Biochemist: The target is an RNA polymerase sigma-70 region 2 domain-containing protein from the Parcubacteria group: MLGKRFEKELEMIENALQDEQSKDEFKEYLKPLVEAIAEAYYKNKKARRVSKKKLIEAGWAHFDFALKKYKERAELMMERKNELFYFSTYFTWFIRQGIVEYLKSLDKK

The starting nanobody, numbered sequentially like the target, is: DVQLVESGGGSVQAGGSLRLSCAASGKTSSLKAMGWFRQAPGKEREGVAAGASSDGPTYYADSVKGRFTVSLDNAENTVYLQMNSLKPEDTALYYCAASSEFPLNPLSPSEYDYWGQGTQVTVSS

A model of the two together, with the target as the first chain:
Amino acid sequence: MLGKRFEKELEMIENALQDEQSKDEFKEYLKPLVEAIAEAYYKNKKARRVSKKKLIEAGWAHFDFALKKYKERAELMMERKNELFYFSTYFTWFIRQGIVEYLKSLDKK
Amino acid sequence: DVQLVESGGGSVQAGGSLRLSCAASGKTSSLKAMGWFRQAPGKEREGVAAGASSDGPTYYADSVKGRFTVSLDNAENTVYLQMNSLKPEDTALYYCAASSEFPLNPLSPSEYDYWGQGTQVTVSS
Repeated sequence: MLGKRFEKELEMIENALQDEQSKDEFKEYLKPLVEAIAEAYYKNKKARRVSKKKLIEAGWAHFDFALKKYKERAELMMERKNELFYFSTYFTWFIRQGIVEYLKSLDKK
Repeated sequence: DVQLVESGGGSVQAGGSLRLSCAASGKTSSLKAMGWFRQAPGKEREGVAAGASSDGPTYYADSVKGRFTVSLDNAENTVYLQMNSLKPEDTALYYCAASSEFPLNPLSPSEYDYWGQGTQVTVSS
């Protein structure tokens, strides 16, 4: 049985796909996750002096793609009775991707 | 396209350790995730451990948390599985797998595009 948190996230995803206000609300729900991952990168500052604000911004770069991809994949996995992970877990891949891409762009200067 | 070759399997007594390696070759720059799966006789293939092909999160099946560690070496396109405190229940054919997309469920075999031929791990009591 899927948990109450999982059902809440699915509803928020459906709403976020339909209008910008709902999307902004879902982003606020996810904000602590993005901030936590950005903070981890900030503490390790590979070879660059970068602001935490810029890392957070980079963490959002692939949000729209992740949202649409999750919906497509979640429907297929439910049909196959596969175990679903939370969107917040899936989004973690994309947060890190955005941050790494940003850090790489600084190296090209 | 992408070829995966596992190594490091073998036989060990319960409580022992093994380290599996999986070397990826071919168009490896497109890979987003790699992982380890296993299949015991008469059972379905199940996810063991997985992670990003670059800096990223790692995921473990509950049955192996604290005992197994996955690590990836991007420079060598190699994923490792360090298996400690092995139990007879860990006996299985272990497969390396890779995906060109981030998996929605990192431990689901259906999420992975490329597979190795497997390496046998046998744990005797």

Structural biologist: All structures and binding effects here are predicted by computation rather than measured in a laboratory.

Biochemist: What happens with P106→F and S108→N, both in the nanobody's CDR3?

Structural biologist: The modelled interface deteriorates. P106 lies against the target's F85 and W93, while S108 has no consistent partner. The mutant cannot be placed reliably, so its contacts are unknown. Phenylalanine may be too bulky here, or the loop may need proline's rigidity.

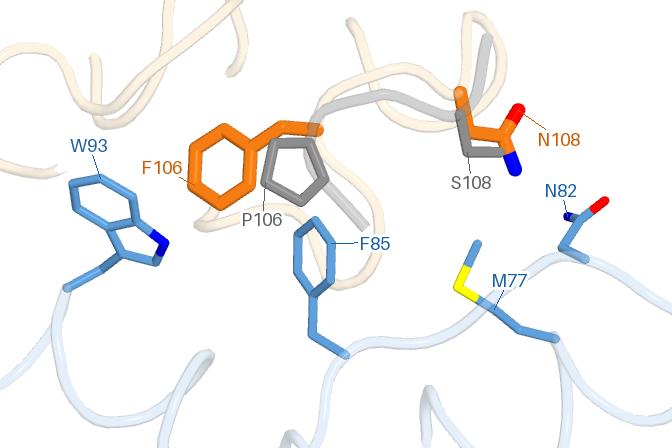
P106→F and S108→N near target M77, N82, F85 and W93, with old side chains gray, new ones orange and target residues blue. Here and below, any dashes link polar atoms that lie close in one sampled model; the text follows the consensus of the predictions, so the two can differ.

Biochemist: How about D55→T in CDR2 with F102→P in CDR3?

Structural biologist: It also deteriorates, leaving the binding position uncertain. D55 forms a salt bridge with target K46, and F102 rests against target W93, F94 and Q97. Threonine removes the charge and proline the aromatic ring, so either could matter.

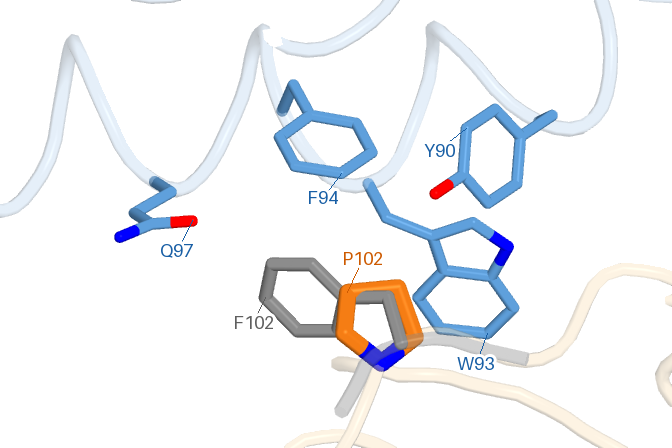
F102→P beside target Y90, W93, F94 and Q97.

Biochemist: And Y59→L in CDR2 with L104→Y?

Structural biologist: Again the modelled interface deteriorates. Y59 contacts target W93, and L104 nestles among target Y70, R73, M77 and Y90. No dependable arrangement emerges for the mutant; tyrosine may crowd a site that accommodates leucine.

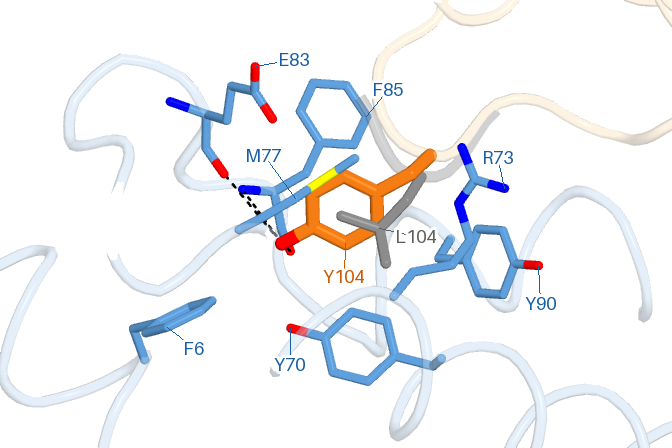
L104→Y among target Y70, R73, M77, F85 and Y90.

Biochemist: What do P103→G and S108→R do?

Structural biologist: They make it deteriorate, with no trustworthy placement. P103 both leans on target W93 and hydrogen-bonds to it through the backbone. Glycine removes the ring and may loosen the loop, though the added arginine could also contribute.

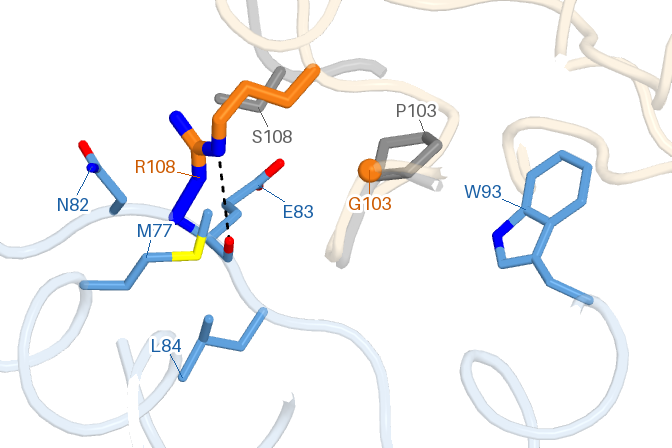
S108→R and P103→G near target M77, N82, E83, L84 and W93.

Biochemist: Suppose we take N105→D and P106→L?

Structural biologist: The modelled interface deteriorates, and the docking becomes uncertain. Both original residues contact target F85, with P106 also reaching W93. A negative charge beside that nonpolar ring may be costly, as may losing the proline.

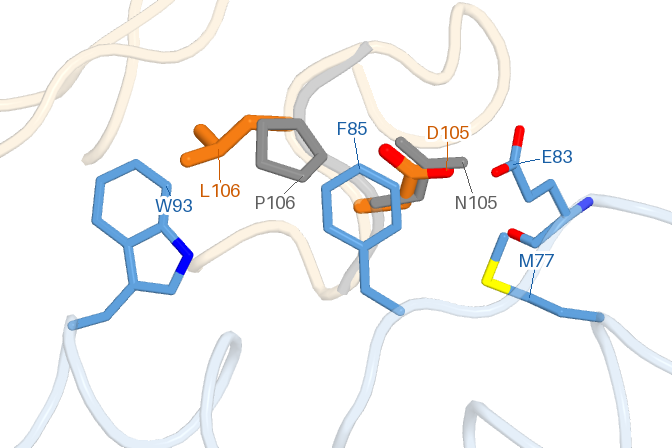
P106→L and N105→D, laid onto the earlier design's pose, near target M77, E83, F85 and W93.

Biochemist: Next come L31→I in CDR1, with A52→S and D55→G in CDR2.

Structural biologist: This time the modelled interface improves, and the mutant becomes the running best. Position 31 makes no lasting contact either way, and serine 52 meets target W93 as alanine does. Glycine 55 gives up the salt bridge to target K46 and just grazes Y41 and R96. That bridge is evidently dispensable, but these contacts don't explain the gain.

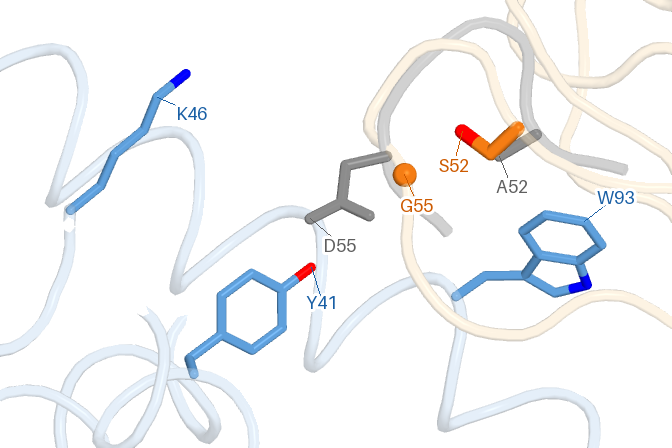
D55→G and A52→S near target Y41, K46 and W93.

Biochemist: Building on that, what about K32→R in CDR1 and E111→D in CDR3?

Structural biologist: The modelled interface deteriorates, although both charges are preserved. K32 brushes target Q97, whereas arginine finds no regular partner. The shorter aspartate keeps the salt bridge to target R73, and the nanobody's E101 adds another. The contacts offer no clear cause.

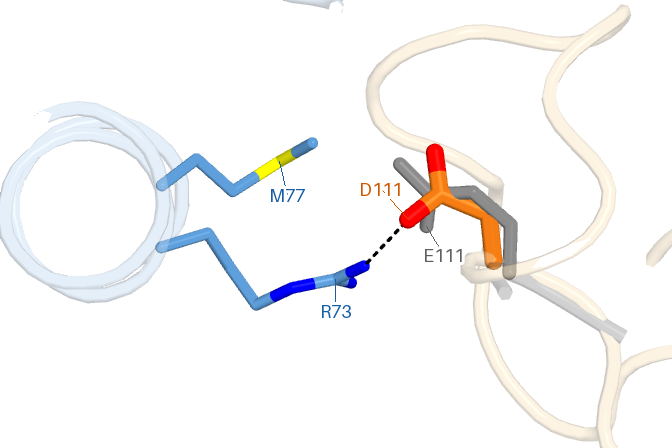
E111→D beside target R73 and M77.

Biochemist: And A33→I in CDR1, together with F102→I and L104→Y?

Structural biologist: It deteriorates sharply. In the running best, A33 touches target W93, F102 has its earlier partners plus a backbone hydrogen bond to R73, and L104 also reaches L84. The mutant has no reliable placement. Reshaping two central hydrophobic residues probably spoils the fit, though no mutation is isolated.

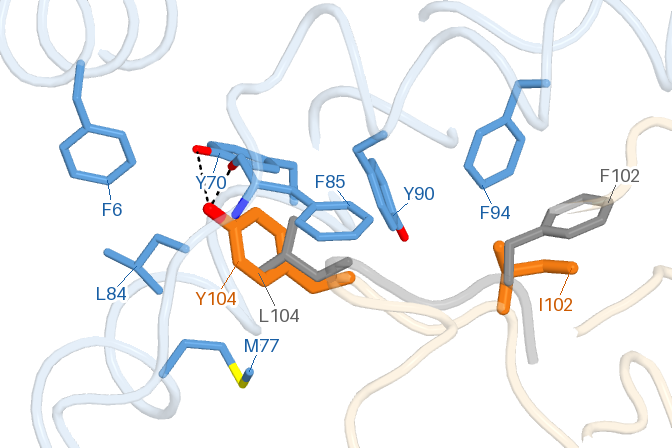
L104→Y and F102→I among target Y70, M77, L84, F85, Y90 and F94.

Biochemist: How does the combination of K32→H, G55→F and CDR3's S110→E fare?

Structural biologist: The modelled interface deteriorates, and its geometry is left in doubt. Beforehand, K32 only skims target Q97, G55 skims Y41 and R96, and S110 holds no contact. A large ring may fit poorly in place of glycine, but any of the three could be responsible.

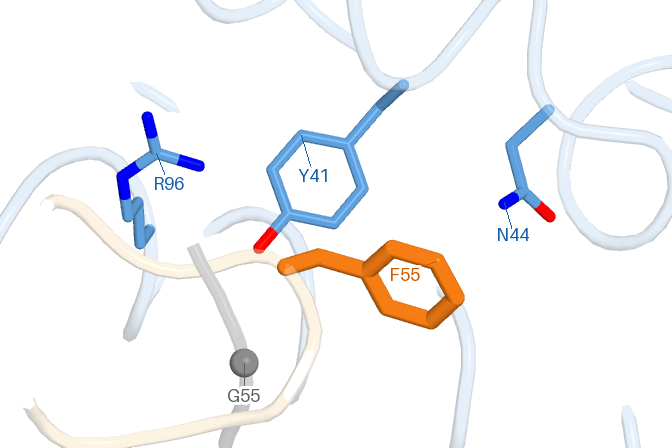
G55→F near target Y41, N44 and R96.

Biochemist: What about A33→V with S108→L?

Structural biologist: The modelled interface improves greatly, giving a new running best. Valine keeps alanine's contact with target W93 while offering more nonpolar surface, and leucine reaches target N82, where serine has no partner. The nanobody's L104 gains target A74 and a backbone-to-backbone hydrogen bond with F85, and its N105 trades contact with F85 for a hydrogen bond to the E83 backbone. P106 loses target W93. CDR3 seems to settle more snugly, with credit belonging to the pair.

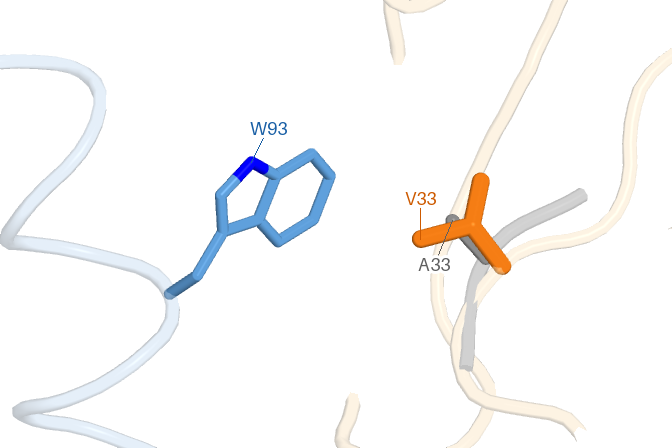
A33→V beside target W93.

Biochemist: From there, what follows from V33→W and CDR2's G56→Q?

Structural biologist: A large deterioration. Tryptophan still contacts target W93, and position 56 shifts its faint contact from R96 to W93. The nanobody's P57 gains target W93 and its E111 gains M77, but Y59 and P103 both lose W93, including P103's hydrogen bond. The big ring plausibly displaces its neighbours from that shared partner.

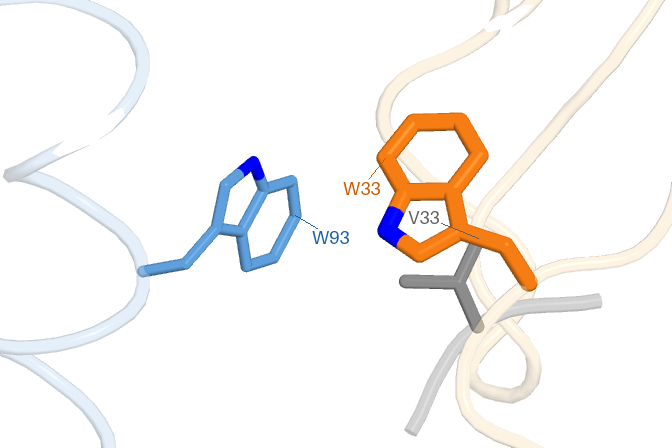
V33→W beside target W93.

Biochemist: And S54→T and G55→Y in CDR2, plus E101→W in CDR3?

Structural biologist: The modelled interface deteriorates markedly. Position 54 stays peripheral, and tyrosine 55 gains contacts with target W93 and Q97. But tryptophan 101 forfeits the salt bridge to target K69 without finding another partner. The nanobody's L104 also loses target L84 and the F85 hydrogen bond, and N105 loses side contact with E83. Those losses apparently outweigh the new aromatic contacts.

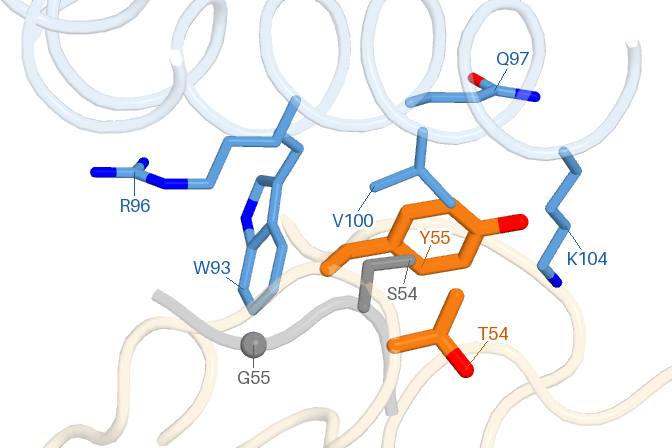
G55→Y and S54→T near target W93, R96, Q97, V100 and K104.

Biochemist: What if we combine Y59→R, F102→Q and L108→R?

Structural biologist: It deteriorates severely, and no credible complex emerges. In the running best, Y59 lies against target F85 and W93, F102 against W93, F94 and Q97, and L108 against N82. All three become polar or charged, which probably suits this largely aromatic surface poorly.

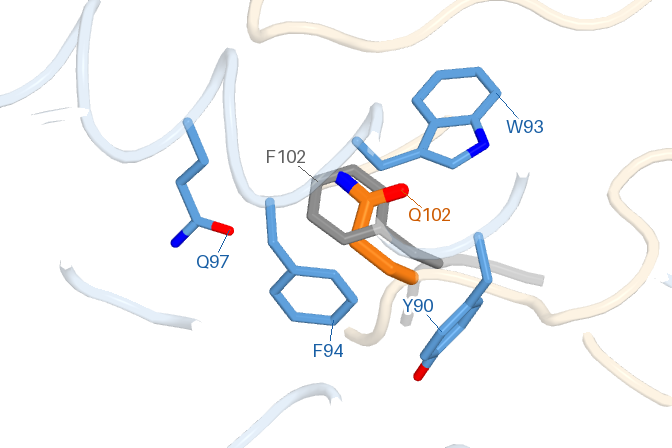
F102→Q beside target Y90, W93, F94 and Q97.

Biochemist: How about Y59→S with L108→I?

Structural biologist: The modelled interface deteriorates. Isoleucine retains target N82, and the nanobody's E111 gains M77. Serine, however, loses target W93 and scarcely reaches F85, making the missing tyrosine ring the likelier cause.

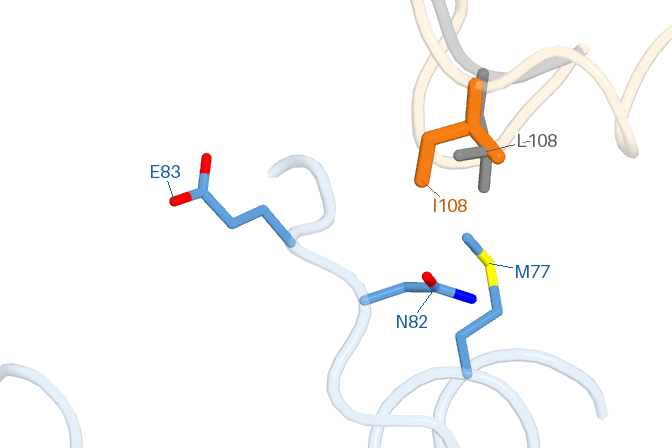
L108→I near target M77, N82 and E83.

Biochemist: And S54→T, L104→V and L108→I?

Structural biologist: Here the deterioration is large. Threonine 54 grazes target Y41 and V100 just as serine does, and position 108 moves from target N82 to M77. Valine 104 keeps target Y70, R73, M77 and Y90 but loses A74, L84 and the F85 hydrogen bond, while the nanobody's N105 loses side contact with E83. Valine seems too short to fill leucine's site.

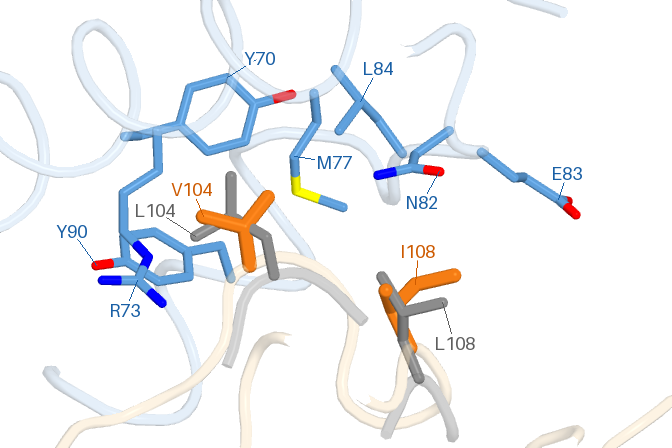
L104→V and L108→I among target Y70, R73, M77, N82, L84 and Y90.

Biochemist: What about S52→A, G55→D and L108→S, all returns to starting residues?

Structural biologist: The modelled interface deteriorates. Alanine keeps target W93, aspartate only brushes Y41, R96 and V100 without regaining the K46 bridge, and serine lets go of N82. The nanobody's P57 and P106 gain target W93, but L104 loses A74, L84 and the F85 hydrogen bond. V33 remains, so it apparently cannot sustain that CDR3 fit by itself.

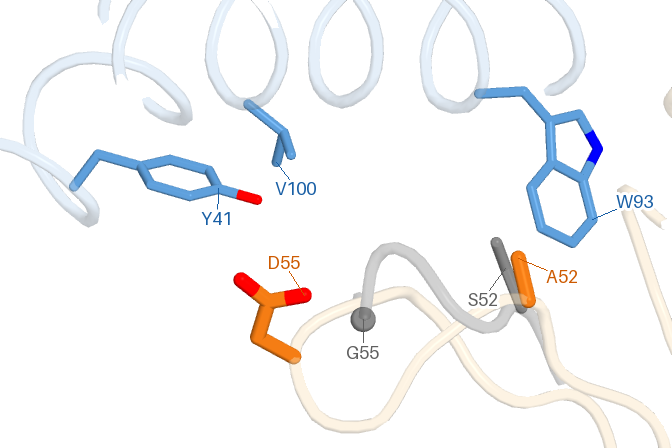
G55→D and S52→A near target Y41, W93 and V100.

Biochemist: What do S53→T in CDR2 and S110→E bring?

Structural biologist: The modelled interface improves, and both mutations are kept. Position 53 stays out of contact, but glutamate 110, unlike serine, lies against target R80 and forms a salt bridge with it. The nanobody's L108 switches from target N82 to R80, P106 regains W93, and E111 gains M77 as L104 loses it. The charge pair is the likeliest explanation, though it is not isolated. S110→E also appears in an earlier mutant that deteriorates, so context seems to matter.

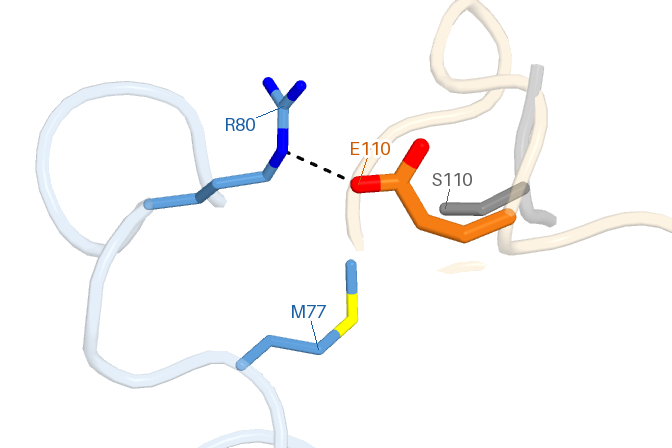
S110→E near target M77 and R80.

Biochemist: Which design comes out best overall?

Structural biologist: That last mutant, which carries L31→I, A33→V, A52→S, S53→T, D55→G, S108→L and S110→E. Its modelled interface is confidently predicted and greatly improved over the start. Its sequence is: DVQLVESGGGSVQAGGSLRLSCAASGKTSSIKVMGWFRQAPGKEREGVAAGSTSGGPTYYADSVKGRFTVSLDNAENTVYLQMNSLKPEDTALYYCAASSEFPLNPLLPEEYDYWGQGTQVTVSS

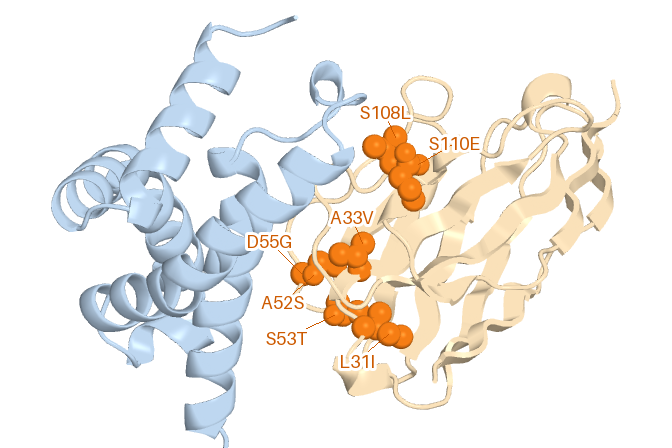
The final complex, with the target pale blue, the nanobody pale orange and side chains that differ from the start as orange spheres.

Biochemist: So what does this target want from a binder?

Structural biologist: The predictions favor a closely fitted nonpolar centre. Target W93, on a helix, is surrounded by the nanobody's V33, S52, Y59, F102, P103 and P106. That suggests modest side chains at 33 and 52, aromatic rings at 59 and 102, and prolines at 103 and 106. Leucine suits position 104, among target Y70, R73, A74, L84 and Y90, where its backbone and N105 can hydrogen-bond to the target loop at F85 and E83.

Around that centre, they favor nanobody glutamates at 101, 110 and 111, paired with target K69, R80 and R73 respectively, along with leucine at 108 and glycine at 55. They disfavor very bulky residues at 33 and 55, tyrosine or valine at 104, and losing the central aromatic rings or prolines. Because the mutations all come in groups, these preferences for individual positions remain inferences.